# Fitting a nanobody to a mixed aromatic and charged surface

How does a binder cover exposed hydrophobic side chains while satisfying the charges right beside them? This site, on a putative membrane protein from Photobacterium, poses that problem: its strands display a tryptophan and a valine among arginines, lysine and aspartate. All structures and shifts in binding described here are computed, and none is measured.

Target sequence: MVPASDLELSFTGDCWIDIRDANGKRLDTGIKKAGDVLKLDGAEPFKVVLGAPGVVTMSYQGKPVDLSRYPAGKVARLKLPQ

Starting nanobody: EVQLVESGGGVVQPGGSLRLSCVASRISIKDMYIAWYRQTPGNQRDWLATIVDDGFPSYADSVKGRFTVSRDNAKNTVYLQMNSLRPEDTALYYCRDLLNDYWGQGTLVTVSS

Modelled complex:
Amino acid sequence: MVPASDLELSFTGDCWIDIRDANGKRLDTGIKKAGDVLKLDGAEPFKVVLGAPGVVTMSYQGKPVDLSRYPAGKVARLKLPQ
Amino acid sequence: EVQLVESGGGVVQPGGSLRLSCVASRISIKDMYIAWYRQTPGNQRDWLATIVDDGFPSYADSVKGRFTVSRDNAKNTVYLQMNSLRPEDTALYYCRDLLNDYWGQGTLVTVSS
């Protein structure tokens, strides 16, 4: 079994993000573009802010994170694990 | 009722500088994500810069090195310092509370000789 990255994100459009780990380390921040892929590791829990969750596909420890509960065009703010 | 008010726009010559202010009312800025956008007629609003809850800034490539976002928590104000202005920077400038999706009314910047 191959370990997955803690967080993986891919984008189909513009989305600003801010992702930090439990130690306050800024894992990634800024605007992401269609086609960008992030693979991030750090100390749990992660604080994740997504400016446009509708263009984001995200997995946590290899499992998809359901972003459908966040209205398209509205910011998603979540911790992982939830 | 408007929660964010931009100011500081005006007419400036190319190469000049302006500082825009975004004053938040009834909401403390120290926990906010505030972004600056600009818009020219017939175009979408373009993201320029964001300052997040701990004061960390990020910038669009088009303004990096010329624009600086900062804030003053005591005045509940976010600033956009714009240097080396060009005619193409002429636009209506907005601040936006990213987490609550509020927009200010905008302040006009005209860069012209």
């Amino acid at each position: 079994m191959v370990p997955a990255s803690d967080l993986e994100l891919s984008f189909t459009g513009d989305c600003w993000i801010d992702i930090r780990d439990a130690n306050g380390k800024r894992l990634d921040t800024g605007i992401k573009k269609a086609g960008d892929v992030l693979k991030l590791d750090g100390a749990e829990p992660f604080k994740v802010v997504l400016g446009a969750p509708g263009v984001v596909t995200m997995s946590y420890q290899g499992k998809p994170v359901d972003l459908s509960r966040y209205p398209a065009g509205k910011v998603a703010r979540l911790k992982l694990p939830q | 009722e408007v929660q964010l008010v931009e100011s500081g726009g005006g007419v400036v010559q190319p190469g000049g500088s302006l500082r825009l202010s975004c004053v938040a009312s009834r909401i403390s800025i120290k926990d906010m994500y505030i972004a600056w956008y600009r818009q020219t007629p017939g175009n979408q609003r373009d993201w320029l810069a964001t300052i997040v809850d701990d004061g960390f800034p990020s910038y669009a490539d088009s303004v990096k090195g010329r624009f600086t976002v900062s804030r003053d928590n005591a005045k509940n104000t976010v600033y956009l310092q714009m240097n080396s202005l060009r005619p193409e920077d002429t636009a209506l400038y907005y601040c936006r509370d990213l987490l609550n999706d509020y927009w200010g009314q905008g302040t006009l910047v005209t860069v012209s000789s």

Numbering runs sequentially along each chain, without an antibody scheme. At the start, the binder's Y33 in CDR1 lies across target W16, D18 and V49 and hydrogen-bonds to D18. In CDR2, D53 pairs with target R20 and K47 despite sitting near the like-charged D18, D54 pairs with R20 and R26, and F56 rests against R26 and T29. In CDR3, L98 meets target W16 and L99 meets R77, while framework W47 touches target I31.

Every change is to the binder, and each design is compared with the baseline, the best design so far.

## CDR2 and CDR3 along the target's strands

Would T50I/L99V make the binder better or worse at binding? Better, the prediction says. T50 has no steady contact, whereas I50 brushes target G30. V99 trades leucine's packing against target R77 for light contact with W16, V75 and R77, and binder S58 gains a hydrogen bond to the backbone of target T29. These modest contacts do not clearly explain the gain, but both changes enter the baseline.

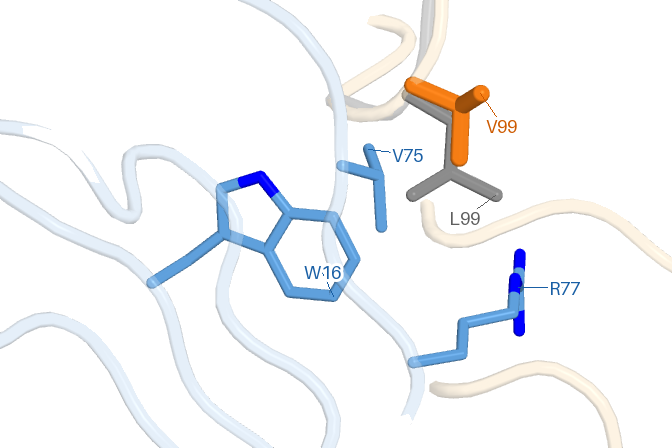
L99V near target W16, V75 and R77, with the old binder overlaid on the new pose (old side chain gray, new one orange, target residues blue). Throughout, dashed lines are the polar contacts of just the one model drawn; only those that persist from model to model count as bonds in the text.

Does D53G/F56P raise predicted binding? It doesn't; it lowers it sharply, and no reliable pose emerges. Glycine gives up the salt bridge to target R20, and proline removes the ring lying against R26. Both also alter backbone flexibility, which may reshape CDR2.

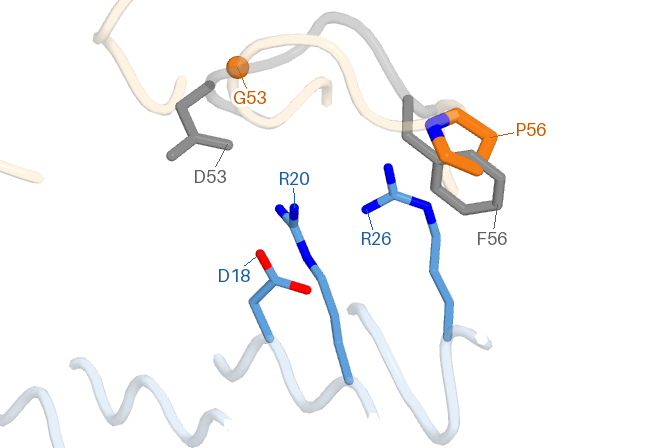
D53G/F56P overlaid on the earlier pose, with target D18, R20 and R26.

Would you regret ordering V52T/L98Y? No, predicted binding improves greatly. V52 only grazes target D18, R20, R26 and T29, while T52 settles against W16. Y98 keeps leucine's contact with W16 and extends to G51 and V75, plausibly because a broad ring covers more of this nonpolar patch.

Nearby, binder Y33 gains a hydrogen bond to target R20 and packing against V49, and S58 shifts its hydrogen bond from the T29 backbone to W16. The credit belongs to the pair, which joins T50I/L99V in the baseline.

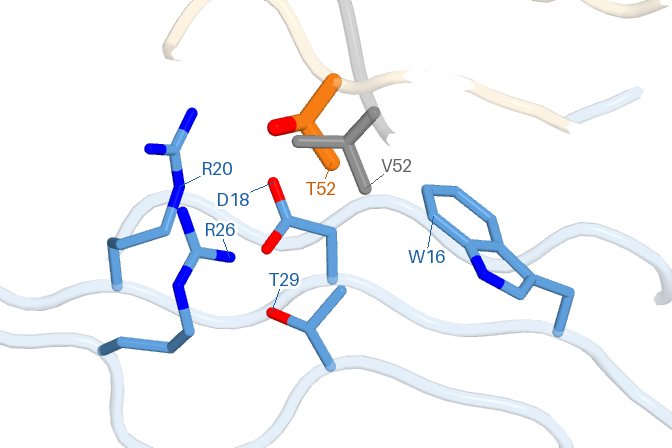
V52T among target W16, D18, R20, R26 and T29.

## Rings and charges facing the arginines

Is Y33W/F56Y likely to help binding or hurt it? It hurts badly in the model, leaving the pose uncertain. Y33 fits against target W16, D18, V49 and R77 while hydrogen-bonding to D18 and R20. Tryptophan is bulkier and lacks the hydroxyl, so it probably cannot do the same job. The hydroxyl added at 56, beside target R26 and T29, may also contribute.

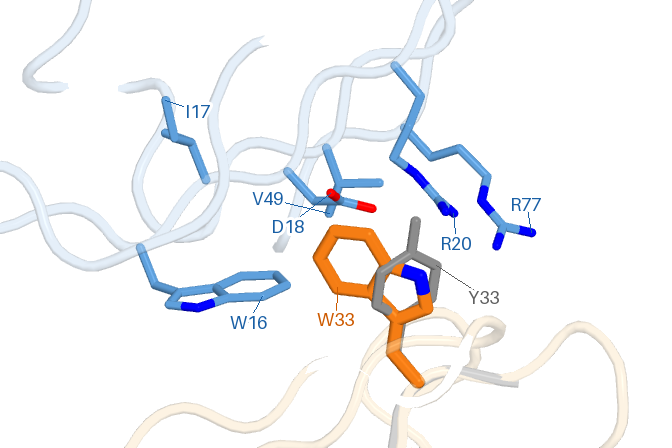
Y33W overlaid on the earlier pose, with target W16, I17, D18, R20, V49 and R77.

Does F56K/D101N strengthen binding? No, a large drop is predicted, with no dependable pose. Lysine puts a positive charge where a ring lay against target R26, and asparagine removes the charge that CDR3's D101 pairs with target K74. Both likely suit this basic surface poorly.

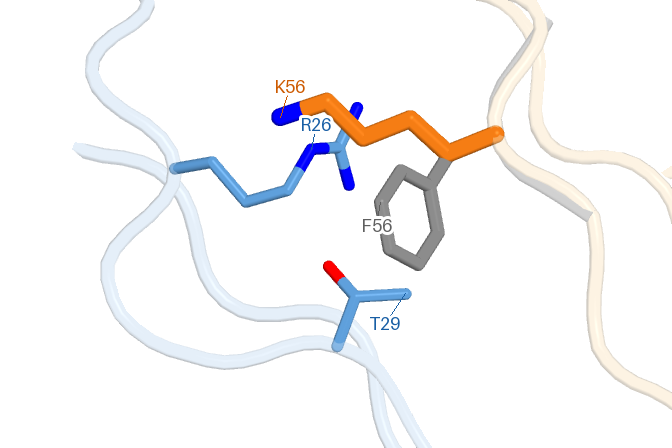
F56K overlaid on the earlier pose, beside target R26 and T29.

Would T52Q/D54R be an order to regret? Probably; computed binding is far weaker and the binder cannot be placed with confidence. D54 forms salt bridges with target R20 and R26, so arginine would turn attraction into repulsion. Glutamine may also be too long for threonine's place against W16.

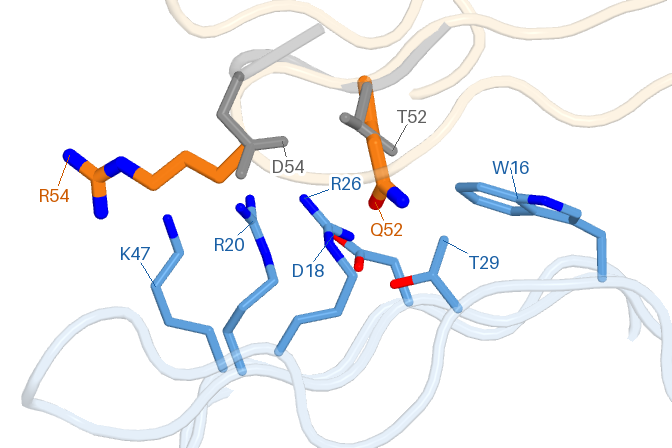
T52Q/D54R overlaid on the earlier pose, with target W16, D18, R20, R26, T29 and K47.

## Position 98 and its CDR2 partners

Which way would S58N/Y98E move binding? Far downward, by prediction. N58 loses serine's hydrogen bond to target W16 and only skims T29 and G30. E98 keeps a faint contact with V75 but leaves W16 and G51. A carboxylate seems a poor cover for this nonpolar patch.

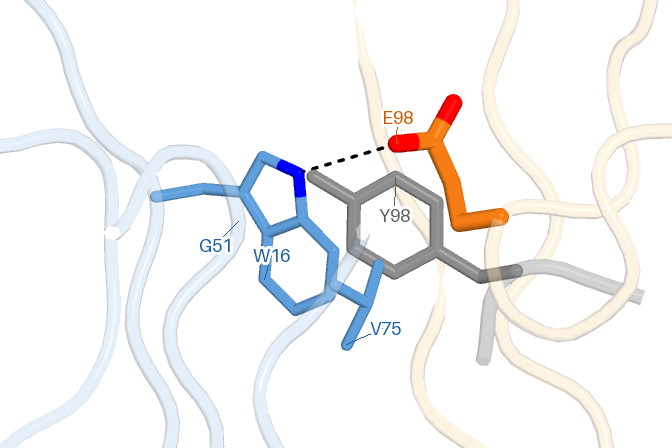
Y98E with target W16, G51 and V75.

Is F56L/Y98I expected to raise binding? It isn't; binding falls steeply and no convincing pose remains. Both side chains stay hydrophobic, but the flat rings against target R26 and T29, and against W16, G51 and V75, are gone. This suggests that hydrophobicity alone is insufficient at one or both positions.

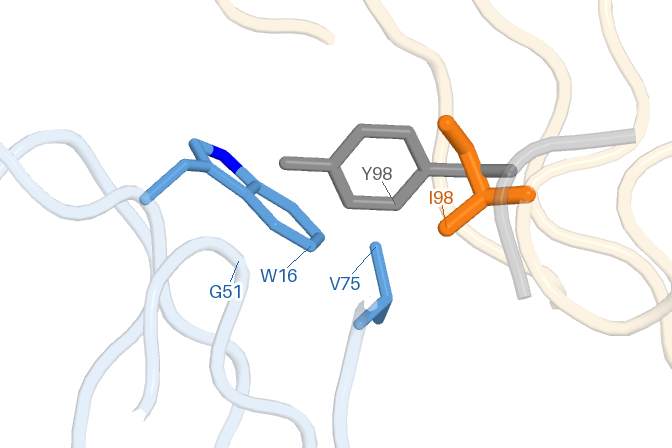
Y98I overlaid on the earlier pose, with target W16, G51 and V75.

Would ordering F56Y/Y98H be a mistake? Probably, as predicted binding is much worse. Y56 still lies against target R26 and T29, but the smaller, more polar H98 merely grazes V75. The hydrogen bonds from binder Y33 to R20 and from S58 to W16 disappear, although D53 is no longer close to D18. The contacts point toward position 98, without clearing F56Y.

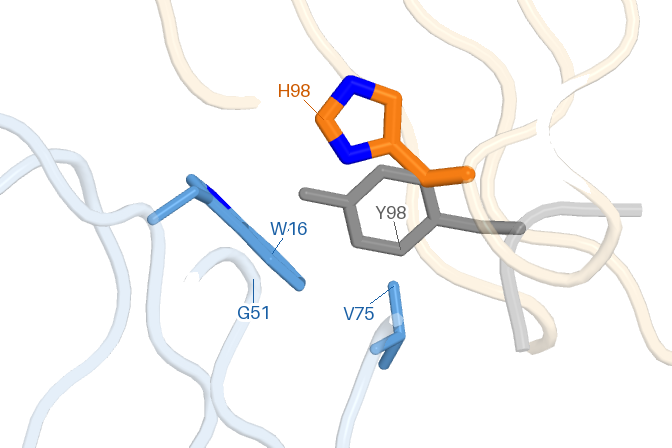
Y98H with target W16, G51 and V75.

## CDR1 and CDR2 around the target's W16 and D18

Would Y33L/T52S bind better or worse? Far worse in the calculation, with no trustworthy pose. Leucine cannot make tyrosine's hydrogen bonds to target D18 and R20, and serine lacks a methyl group that may help T52 fit against W16.

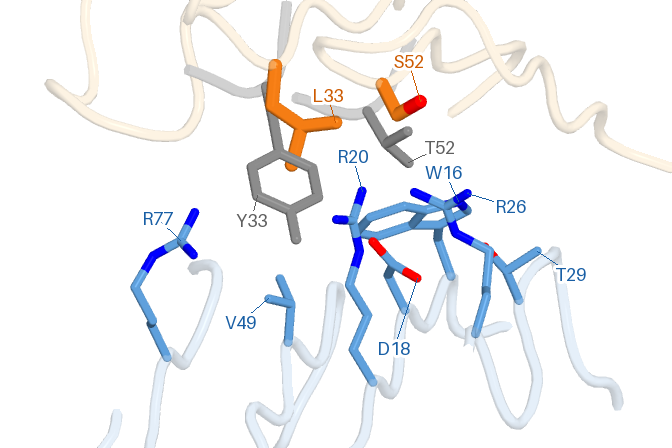
Y33L/T52S with target W16, D18, R20, R26, T29, V49 and R77.

Does D31E/Y33L improve binding? No, it plainly lowers predicted binding. L33 still meets target W16 and V49 but loses D18, R20 and R77. In CDR1, D31's backbone hydrogen bond to target R77 gives way to no steady contact for E31. Since Y33L fares worse alongside T52S, that change is probably costlier than D31E.

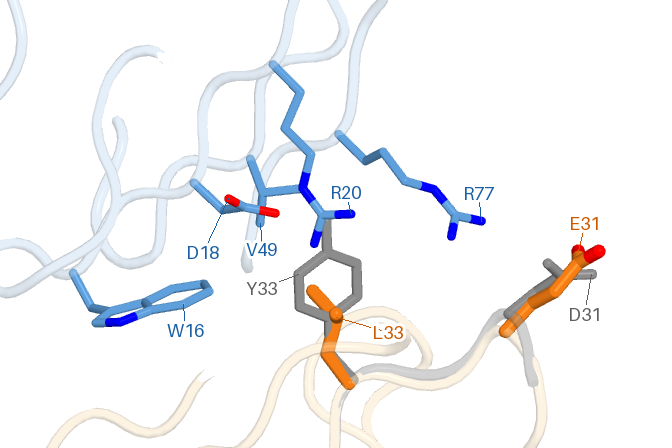
D31E/Y33L with target W16, D18, R20, V49 and R77.

Would you be sorry to have ordered T52N/F56K? Probably; modelled binding drops heavily and the pose is unresolved. Asparagine offers target W16 a polar amide in place of compact threonine, and lysine again brings a like charge toward R26. Either could be responsible.

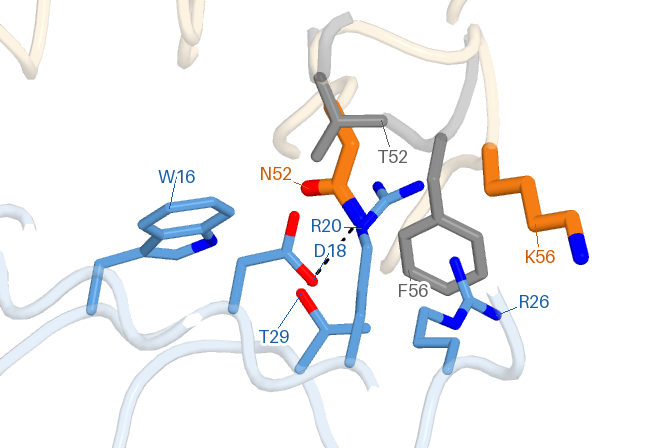
T52N/F56K with target W16, D18, R20, R26 and T29.

Would Y33G/D54S leave binding stronger or weaker? Much weaker, the model says, and it finds no firm placement. Glycine strips away the ring spanning target W16, D18, V49 and R77, while serine cannot form salt bridges with R20 and R26. Both packing and charge pairing are therefore likely to suffer.

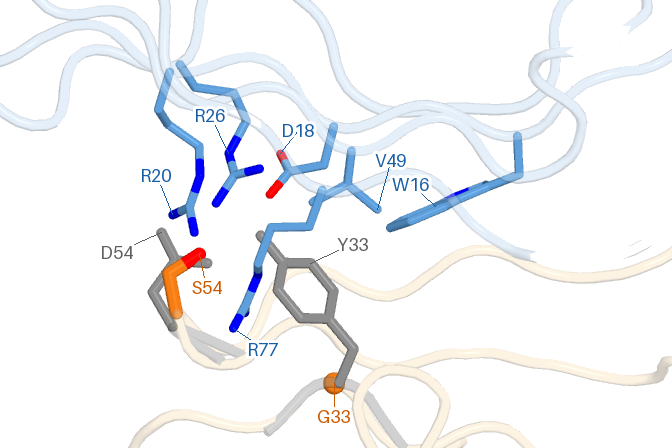
Y33G/D54S overlaid on the earlier pose, with target W16, D18, R20, R26, V49 and R77.

## Position 99 and the target's R77

Does D53N/V99A increase binding? It doesn't; the prediction is far worse, without a credible pose. Asparagine would ease the repulsion from target D18 but forfeits the salt bridge to R20, and alanine offers R77 less surface than valine. Any relief seems too small to offset these losses.

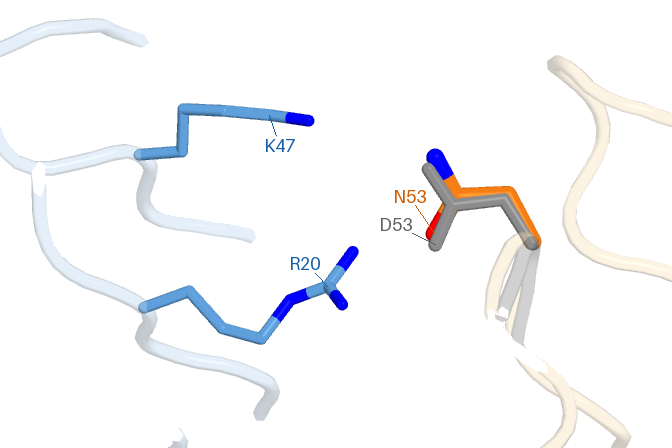
D53N overlaid on the earlier pose, with target R20 and K47.

Is I50T/V99L an order you would regret? Probably; restoring these starting residues plainly weakens predicted binding. T50 touches target W16 as I50 does, L99 reaches V49 as well as R77, and binder W47 gains contact with W16. However, binder Y33 loses V49, and D53 is no longer near D18. Leucine may displace the tyrosine from V49, so additional contacts need not mean a better fit.

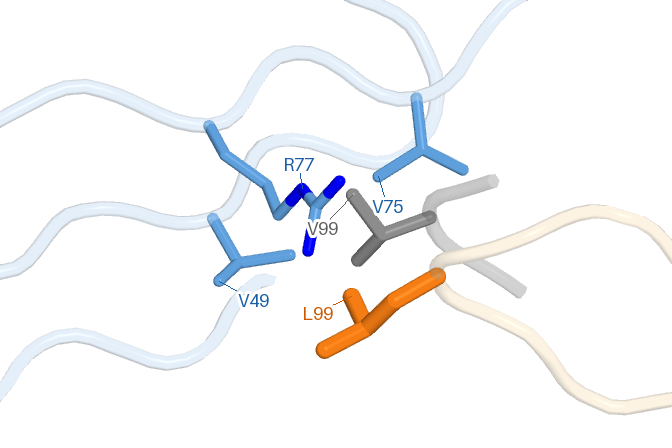
V99L with target V49, V75 and R77.

Would Y33D/V99L help or harm binding? The predicted harm is large. L99 again meets target V49 and R77, but D33 replaces tyrosine's packing and hydrogen bonds with a negative charge close to target D18. Binder D53's own proximity to D18 is lost. Because V99L does less damage when paired with I50T, Y33D is the likelier main cause.

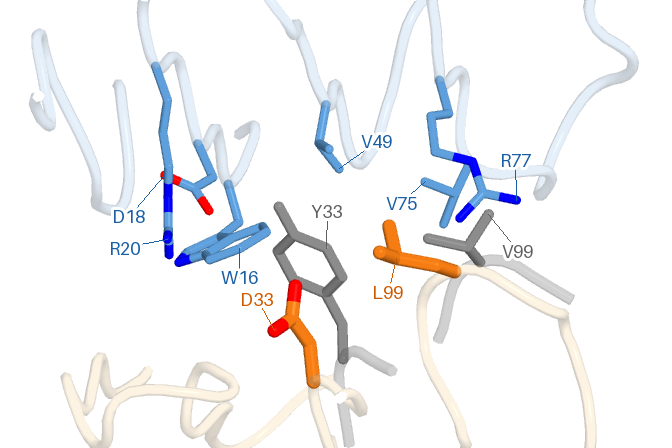
Y33D/V99L with target W16, D18, R20, V49, V75 and R77.

## The interface as a whole

The best design carries T50I/V52T/L98Y/L99V. It has a confidently modelled interface and is predicted to bind far better than the starting nanobody.

Final sequence: EVQLVESGGGVVQPGGSLRLSCVASRISIKDMYIAWYRQTPGNQRDWLAIITDDGFPSYADSVKGRFTVSRDNAKNTVYLQMNSLRPEDTALYYCRDYVNDYWGQGTLVTVSS

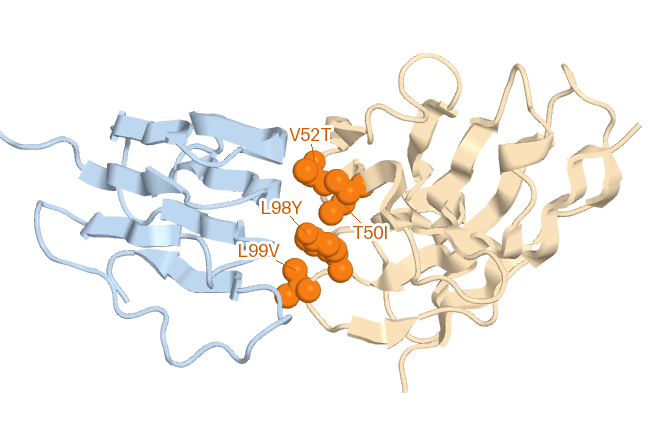
The final complex, with the target pale blue, the binder pale orange and side chains that differ from the start as orange spheres.

Changes always come in pairs here, so preferences at single positions are inferences. The predictions favor surrounding the target's W16 with tyrosines at binder positions 33 and 98, compact I50 and T52, and a hydrogen bond from S58. Y33 combines packing with hydrogen bonds to target D18 and R20, while Y98 extends over G51 and V75.

Around this center, they favor aspartates at 53 and 54 for target R20 and R26, another at 101 for K74, and phenylalanine at 56 against R26 and T29. Valine at 99 and the backbone of D31 engage target R77, and framework W47 meets I31.

They disfavor replacing the rings at 33, 56 or 98, even with other aromatics, lengthening or trimming T52, and neutralizing the aspartates that form salt bridges. They also argue against positive charges facing the target's arginines, or a carboxylate at 33 beside its D18 or at 98 over its nonpolar patch.